Side-chain substitutions in a nanobody against a STAS/SEC14 domain-containing protein

The target is a STAS/SEC14 domain-containing protein from Oceanospirillaceae: MAYSVVKDGEGIISVTYKDKVDLAERYSAVSDACKHIDDIAAVRLLIDVREVVVNMTLNEQKTFGNFLANKYELSEAKVAVLHKSDNNPNQAIDTYAYMQGYHLVEFTDPGEARLWLKGAIA

The starting nanobody, numbered sequentially along the chain like the target, is: QVQLQESGGGVVGPGGSLRLACAFSGRTSDIRFVAWFRQTPGEERDFVAAINWSLGTTSYGDFVEGRFTITRDNAKNTVNLQMNFLKPEDTADYYCAAFAAVSSHRVKTYWGQGTQVTVSS

Predicted structure:
């Protein structure tokens, strides 16, 4: 199973990627995450990439980063990317999203990521 | 509001080394990422390397193959790209970019002017 999507009791939509994940599975995960959106202005998304093995070329990672930046449903989202302390497998995707003006904030601590998503820290 | 100045480009033979630097000035407190890109005429800019400013985590484009190392010096507001074992295919204009937060979901990209790297055979 390449990913799971859940919305928790605090309203955070969590996408967890595990093992090999290709571009089609990344698109599918975003589609599933968007099904949980009640209010575009209040989207809080936690993307957990700690256990992912990237199965995407650099061009595919560019394509996905651009896709995220232009996805209307995510246009006002707070997005936290949670990665291991020594490796961010999402970094190329995030960089290309940044080039389109879209902010994803990277964390190594799940508690800090959740506090930021809830607005408890800046 | 962020000014970037690249330096360190030049001409080198195959197998040689160069060290590029990107110096920041202006309003630097919101910088989240710094990256290097490279470009040949008529092509899009290719991702070379990135470093998360606060966490220090790094990533590299596939073509780097362990030959380049991105580092930061927070005290000097600089990011360096050490390039070893250079090949003619590495010939390009190299640009640094700073990605600064303007809100929780928006960034602004600031680009340097570029520095030319030429690897002559």
């Amino acid at each position: 199973m390449a990913y799971s999507v859940v919305k928790d009791g605090e309203g955070i939509i969590s996408v967890t990627y595990k093992d090999k994940v290709d571009l089609a599975e990344r698109y599918s995960a975003v589609s599933d995450a968007c099904k949980h959106i009640d209010d575009i202005a209040a989207v809080r998304l936690l993307i957990d990439v700690r256990e992912v093995v990237v199965n995407m070329t650099l061009n595919e990672q560019k394509t996905f980063g651009n896709f995220l930046a232009n996805k209307y449903e995510l246009s006002e989202a707070k997005v936290a990317v949670l990665h291991k302390s020594d490796n961010n497998p999402n970094q190329a995707i995030d960089t290309y999203a940044y080039m389109q003006g879209y902010h994803l904030v990277e964390f190594t601590d799940p508690g800090e990521a959740r506090l930021w998503l809830k607005g408890a820290i800046a | 509001q962020v000014q970037l100045q690249e330096s360190g480009g030049g001409v080198v033979g195959p197998g040689g080394s160069l060290r590029l630097a990107c110096a920041f000035s202006g309003r630097t407190s919101d910088i989240r990422f710094v990256a290097w890109f490279r470009q040949t005429p008529g092509e899009e800019r290719d991702f070379v390397a990135a470093i998360n400013w606060s966490l220090g985590t790094t990533s590299y484009g596939d073509f780097v193959e362990g030959r380049f190392t991105i580092t930061r010096d927070n005290a000097k507001n600089t990011v360096n790209l050490q390039m070893n074992f250079l090949k003619p295919e590495d010939t390009a204009d190299y640009y640094c970019a700073a990605f600064a937060a303007v809100s929780s979901h928006r960034v602004k990209t600031y680009w340097g002017q570029g520095t030319q790297v030429t690897v002559s055979s």

Every structure and binding outcome here is a prediction from a modeled interface, and none is measured.

With the starting design as the reference, what happens on changing the binder's leucine 55 to tyrosine and histidine 105 to tyrosine? The variant is expected to be a weaker binder. In CDR2, Leu55 rests against the target's Glu106, whereas Tyr55 lies against its Phe107 and Thr108. In CDR3, His105 touches the target's Glu76 and pairs backbone to backbone with its His103, while Tyr105 only grazes the surface. Losing that pairing may matter, but either substitution could be responsible.

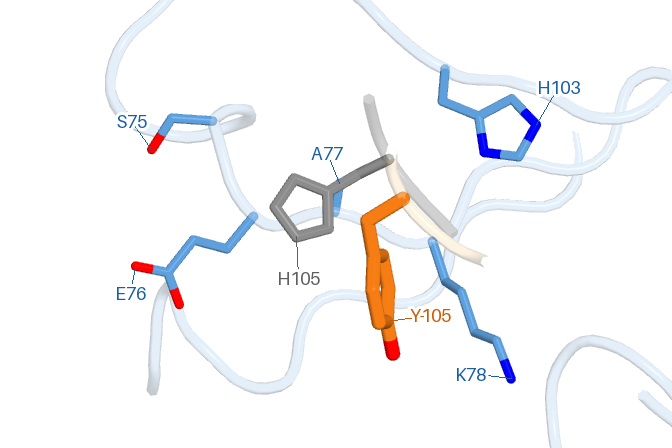
Histidine 105 to tyrosine beside the target's Glu76 and His103, with the old side chain gray, the new one orange and target residues blue. The close-ups each come from a single predicted structure, whose polar contacts are dashed; the discussion ignores those that don't recur across predictions.

How does the binder respond to changing threonine 57 to serine and valine 107 to isoleucine? The predicted loss is large. Thr57 in CDR2 leans on the target's His83, which serine, lacking the methyl group, hardly reaches. Ile107 in CDR3 keeps valine's contacts with the target's Tyr98, Gly101 and His103. The contacts point toward position 57, though the two effects are not separated.

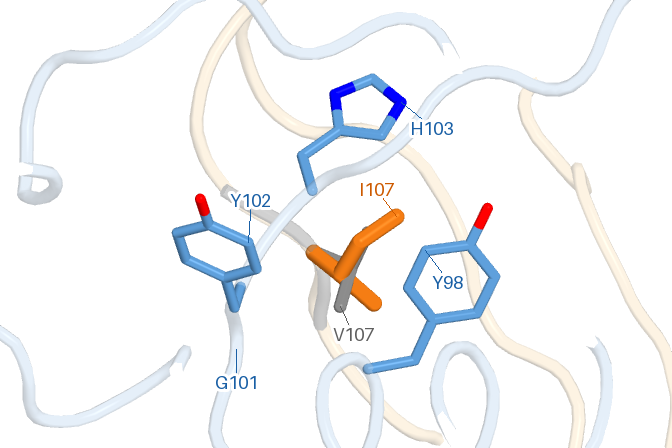
Valine 107 to isoleucine near the target's Tyr98, Gly101 and His103.

What follows from changing phenylalanine 99 to valine? This is strongly disfavored by the calculation. The binder's Phe99, in CDR3, covers Thr95, Tyr98 and Met99 on a target helix, and with valine the complex has no reliable placement. A short, branched side chain probably cannot replace a broad ring on this largely nonpolar patch.

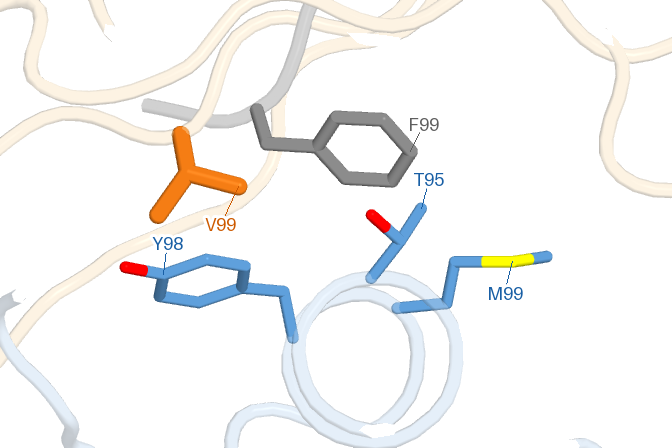
Phenylalanine 99 to valine beside the target's Thr95, Tyr98 and Met99.

What is the effect of changing histidine 105 to asparagine? It is predicted to boost binding, and the variant becomes the reference. Asn105 preserves the backbone pairing with the target's His103 and trades contact with Glu76 for hydrogen bonds to the target backbone at Ser75 and Ala77. The binder's Arg106 also bonds to the backbone of Ser75. A compact amide seems well suited to these exposed peptide groups, enough to offset a few contacts lost elsewhere.

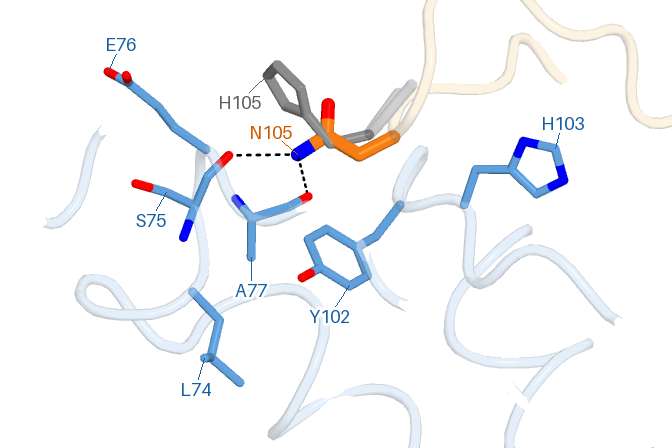
Histidine 105 to asparagine near the target's Ser75, Glu76, Ala77 and His103.

How does changing phenylalanine 33 to tyrosine and serine 103 to glutamate turn out? The pair is predicted to be highly deleterious. In the reference, Phe33 of CDR1 sits against the target's Gln91, Thr95 and Tyr98, while Ser103 of CDR3 just brushes the target's His103. The variant cannot be positioned with confidence, so whether the added hydroxyl or the negative charge is responsible remains open.

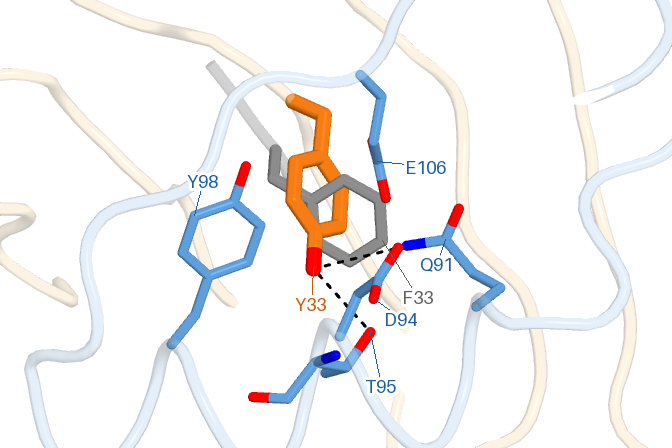
Phenylalanine 33 to tyrosine beside the target's Gln91, Thr95 and Tyr98.

What comes of changing phenylalanine 99 to leucine and valine 107 to isoleucine? A much weaker binder is expected. Both original side chains touch the target's Tyr98, and no dependable complex emerges once they are replaced. Leucine is hydrophobic but lacks a flat aromatic face, which fits the valine result at 99, although Ile107 may contribute too.

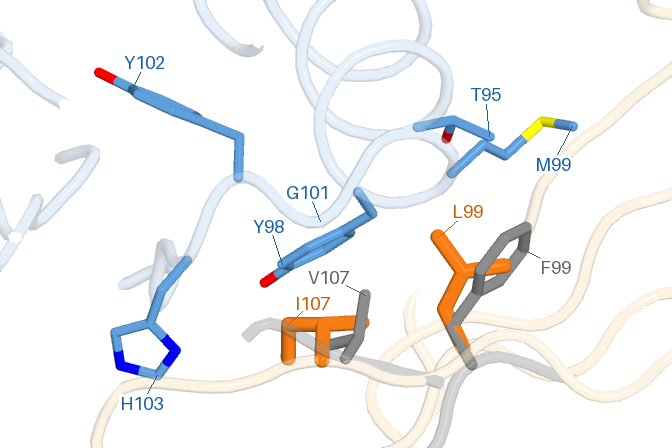
Phenylalanine 99 to leucine and valine 107 to isoleucine around the target's Thr95, Tyr98, Met99 and His103.

What about changing phenylalanine 99 to proline and valine 107 to phenylalanine? The result is a large predicted loss, with the binder's placement uncertain. Proline removes the ring from the target helix and constrains the CDR3 backbone, while phenylalanine adds bulk where Val107 bonds to the backbone of the target's Gly101. Either could disturb the fit, and the new ring evidently does not make up for the missing one.

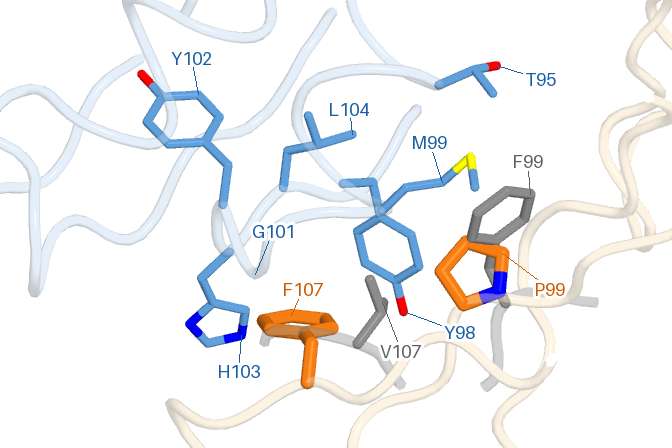
Phenylalanine 99 to proline and valine 107 to phenylalanine near the target's Tyr98, Met99, Gly101 and His103.

What results from changing serine 104 to asparagine and asparagine 105 to proline? The pair is favored by the calculation and becomes the reference. Where Ser104 touches the target's Lys78, Asn104 presses against its His103 and hydrogen-bonds to it. Pro105, which has no backbone NH, gives up the hydrogen bonds of Asn105 and makes only glancing contact. Elsewhere, the binder's Arg45 gains a backbone bond to the target's Tyr96, Phe47 reaches the target's Gln91, and Thr57 bonds to the backbone of the target's Ser85. The binder seems to settle differently, and this comparison cannot credit either substitution alone.

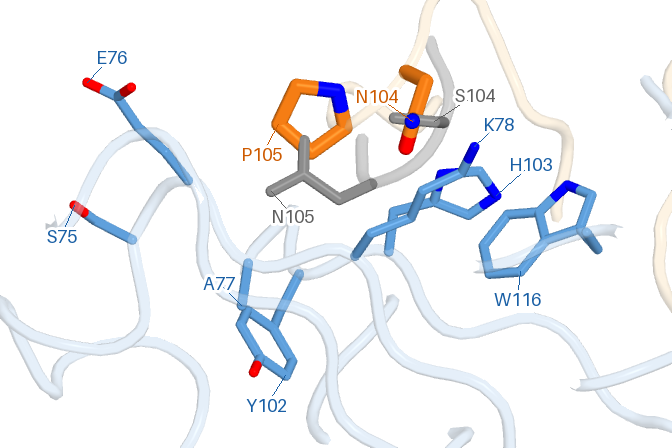
Serine 104 to asparagine and asparagine 105 to proline near the target's Glu76, Lys78 and His103.

What does changing asparagine 104 back to serine do? It is predicted to diminish binding sharply. Serine makes no lasting contact, so this position's hold on the target's His103 disappears, along with the new contacts of the binder's Arg45 and Phe47. With proline next door, the longer amide of Asn104 appears to be what secures this stretch of CDR3.

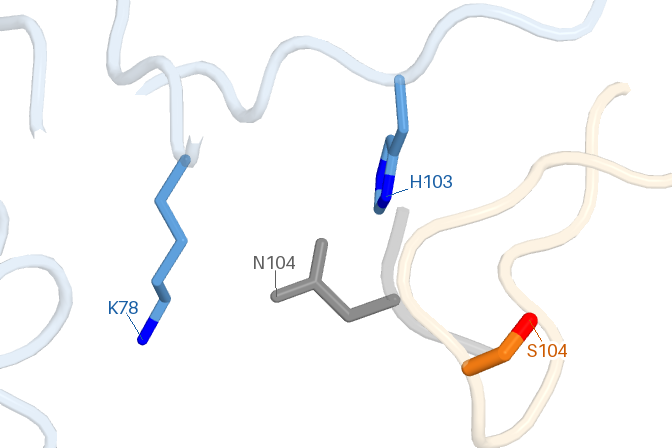
Asparagine 104 to serine near the target's Lys78 and His103.

How does the design fare on changing leucine 55 to isoleucine and phenylalanine 99 to leucine? The calculation disfavors it heavily and finds no convincing arrangement. Although both substitutions look conservative, one reshapes the side chain lying on the target's Glu106 and the other takes the ring off its helix. Earlier results cast suspicion on Leu99 without clearing Ile55.

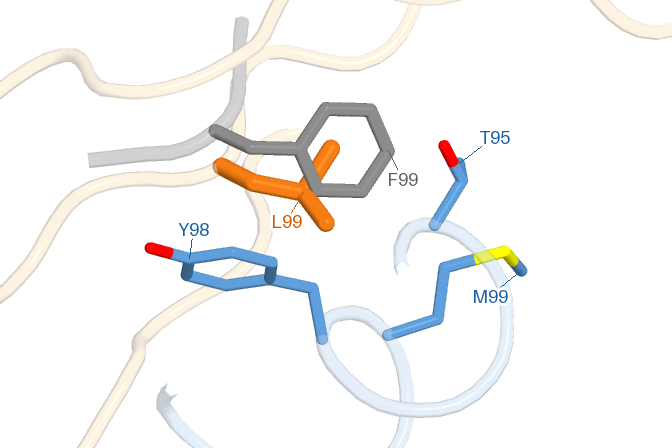
Phenylalanine 99 to leucine beside the target's Thr95, Tyr98 and Met99.

What is the outcome of changing threonine 57 to isoleucine and phenylalanine 99 to proline? The variant is expected to be a far weaker binder. Thr57 now touches His83 and Asn87 in a target loop and bonds to the backbone of Ser85, a side-chain bond that isoleucine cannot make. With no trustworthy model of the complex, that cost cannot be distinguished from the cost of losing Phe99.

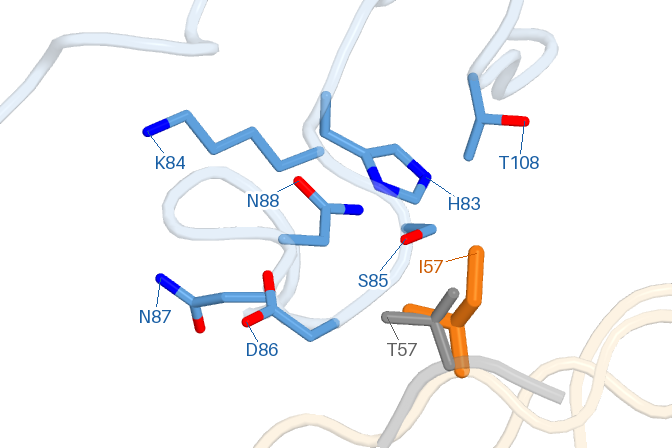
Threonine 57 to isoleucine, laid onto the reference's pose, near the target's His83, Ser85 and Asn87.

What happens on changing proline 105 to arginine? There is a large predicted loss. Yet Arg105 restores the backbone pairing with the target's His103, lies along its Glu76 and Ala77, and bonds to the backbone of Glu76. Farther away, the binder's Arg45 loses the target's Tyr96 and Phe47 loses the target's Gln91. The contacts do not readily explain so large a drop, and show that a well-connected side chain need not improve the whole complex.

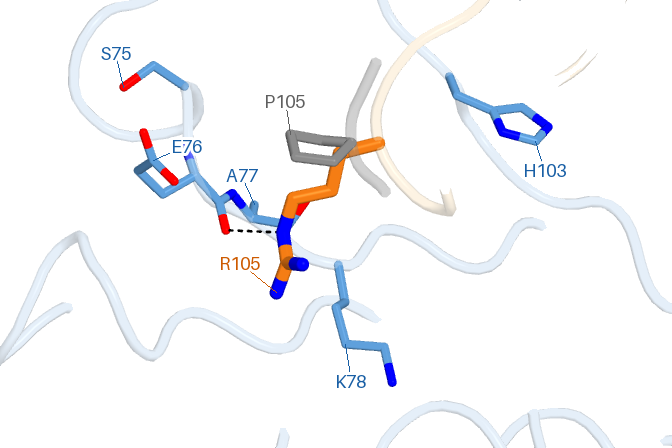
Proline 105 to arginine beside the target's Glu76, Ala77 and His103.

How does changing leucine 55 to asparagine affect the design? It is predicted to be strongly deleterious, leaving no well-defined complex. Leu55 lies against Glu106 on a target strand, and asparagine is similar in size but polar. Despite the glutamate's charge, this site may call for nonpolar contact with the carbon portion of its side chain.

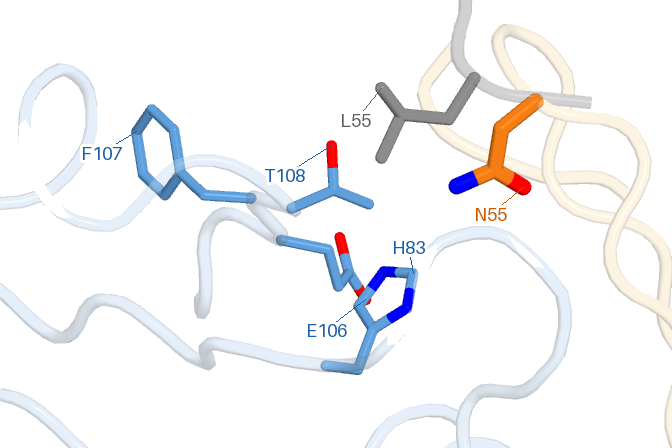
Leucine 55 to asparagine near the target's His83, Glu106 and Phe107.

What follows from changing leucine 55 to arginine and serine 59 to asparagine? Binding is predicted to diminish greatly. Arginine could in principle pair with the target's Glu106, but no credible complex forms to support that idea. Ser59, also in CDR2, touches the target's Gln91 and bonds to the backbone of its Asn88, an arrangement a larger amide might upset. The result fits a preference for Leu55 without isolating it.

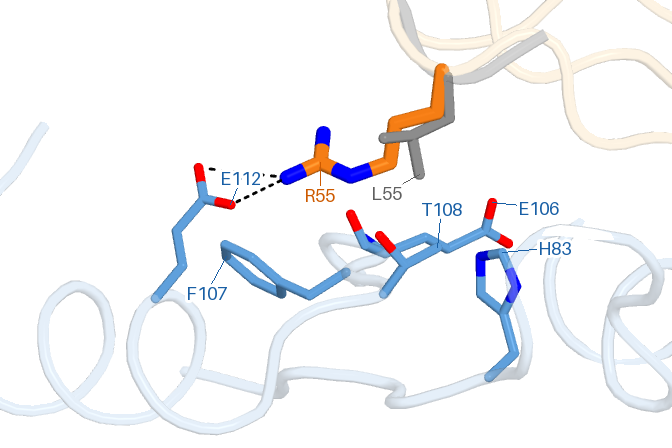
Leucine 55 to arginine near the target's His83, Glu106 and Glu112.

What is the effect of changing phenylalanine 33 to glutamine and proline 105 to arginine? The variant is expected to be a stronger binder and takes over as the reference. Phe33 only rests on the target's Thr95 and Tyr98, whereas Gln33 hydrogen-bonds to its Gln91 and Thr95 while still touching Tyr98. Arg105 makes the same contacts as before, and the binder's Asn52 regains a bond to the target's Glu106. Since Arg105 alone is strongly disfavored, Gln33 makes the difference in this background, probably by engaging polar groups on the helix that a phenyl ring cannot hydrogen-bond with.

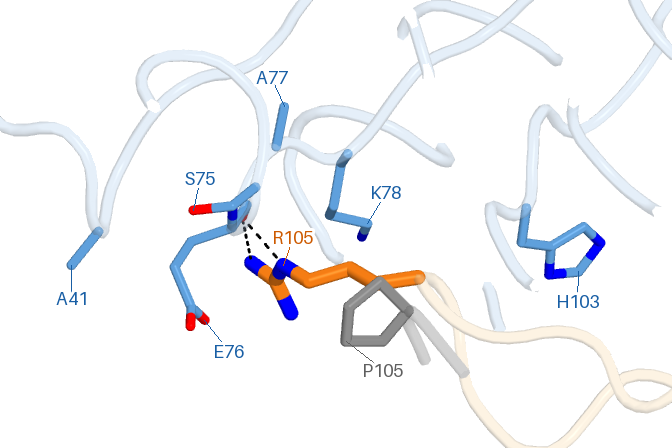
Proline 105 to arginine near the target's Ser75, Glu76, Ala77 and His103.

What does changing serine 54 to aspartate do? It is predicted to be neutral, and the reference stays. Neither side chain at this CDR2 position makes sustained contact with the target, so the charge probably has nothing to act on. A new bond from the binder's Thr109 to the backbone of the target's Tyr98 brings no clear benefit.

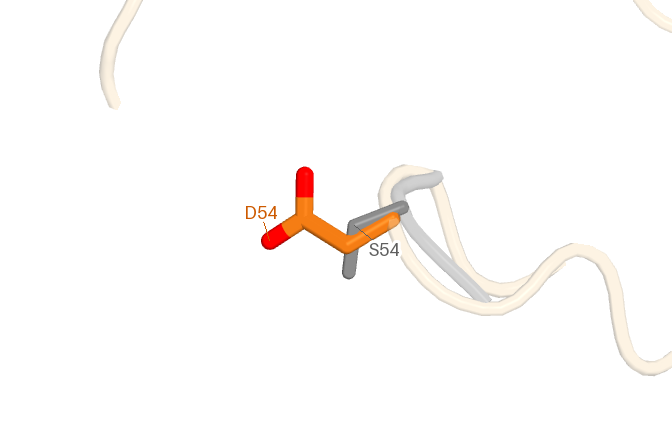
Serine 54 to aspartate, with no target residue close enough to be drawn.

How does changing serine 59 to alanine and serine 103 to alanine turn out? Predicted binding is essentially unchanged, and neither substitution is kept. Ala59 touches the target's Gln91 as serine does, while Ala103 loses a backbone bond to the target's His103. The binder's Thr58 gains a backbone bond to Gln91, and Asn104 slips away from the target's Lys78 and Trp116. Neither hydroxyl seems essential, though opposing effects could cancel.

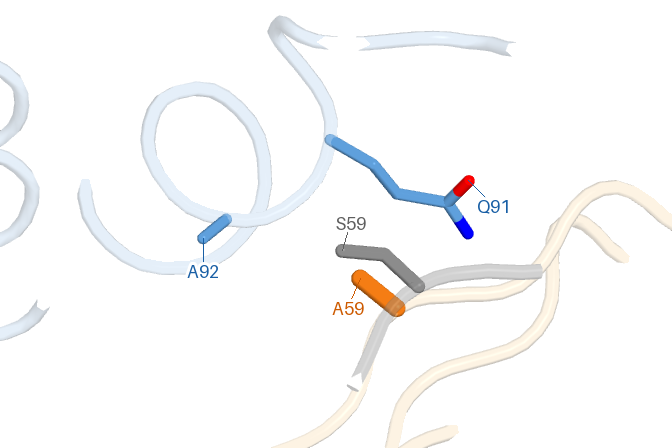
Serine 59 to alanine beside the target's Gln91 and Ala92.

What comes of changing serine 59 to threonine? It is predicted to be beneficial and is kept. Thr59 still sits against the target's Gln91, and Thr58 gains a backbone bond there, while the binder's Phe37, Phe47 and Val107 each shed some contact. The extra methyl may improve the fit. The Thr58 bond also appears in the neutral alanine variant, so the contacts explain the gain only partly.

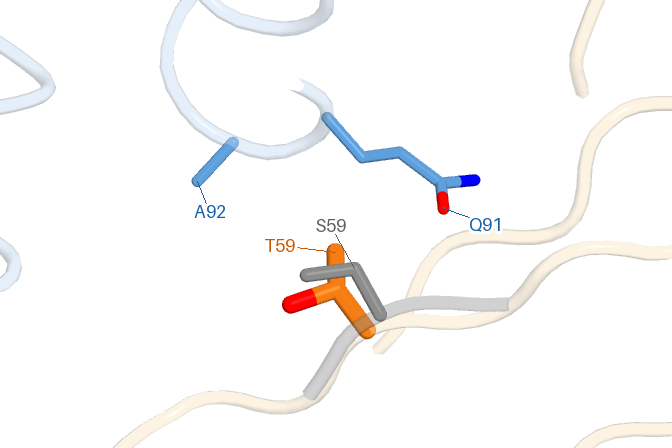
Serine 59 to threonine beside the target's Gln91 and Ala92.

This variant is the best overall, with a confidently modeled interface and a large predicted gain over the start. It carries Gln33, Thr59, Asn104 and Arg105: QVQLQESGGGVVGPGGSLRLACAFSGRTSDIRQVAWFRQTPGEERDFVAAINWSLGTTTYGDFVEGRFTITRDNAKNTVNLQMNFLKPEDTADYYCAAFAAVSNRRVKTYWGQGTQVTVSS

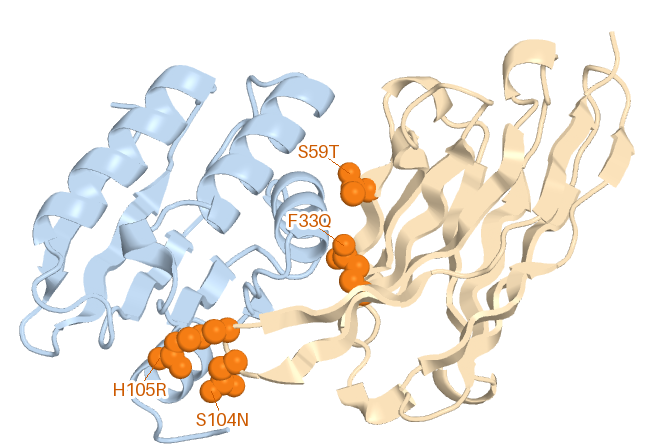
The final complex, with the target pale blue, the binder pale orange and the side chains that differ from the start as orange spheres.

The predictions favor a binder that matches both the nonpolar and polar parts of the target helix running from Gln91 to Met99. The nonpolar part takes the ring of the binder's Phe99, supported by Val107 and the framework residues Phe37, Phe47 and Trp111. The polar part takes hydrogen bonds from Gln33, Thr57 and the backbone of Thr58, with the small, branched Thr59 alongside. At the edges, the binder's Leu55 and Asn52 meet the target's Glu106, and its Glu44 forms a salt bridge with the target's Lys62. Those framework contacts and Asn52 are modeled but untested by substitution.

Around the target's Glu76, Gly101 and His103, the predictions favor backbone hydrogen bonding from CDR3, and side-chain choices depend on one another. Asparagine at 105 is favored on its own, proline in the company of Asn104, and arginine only alongside Gln33.

The clearest things to avoid are shrinking Phe99 and making Leu55 polar, since every variant that replaces either residue is disfavored. Replacing Thr57 or enlarging Val107 also goes with predicted losses, though only in combination with other substitutions, and adding charge at the noncontacting position 54 offers no predicted advantage.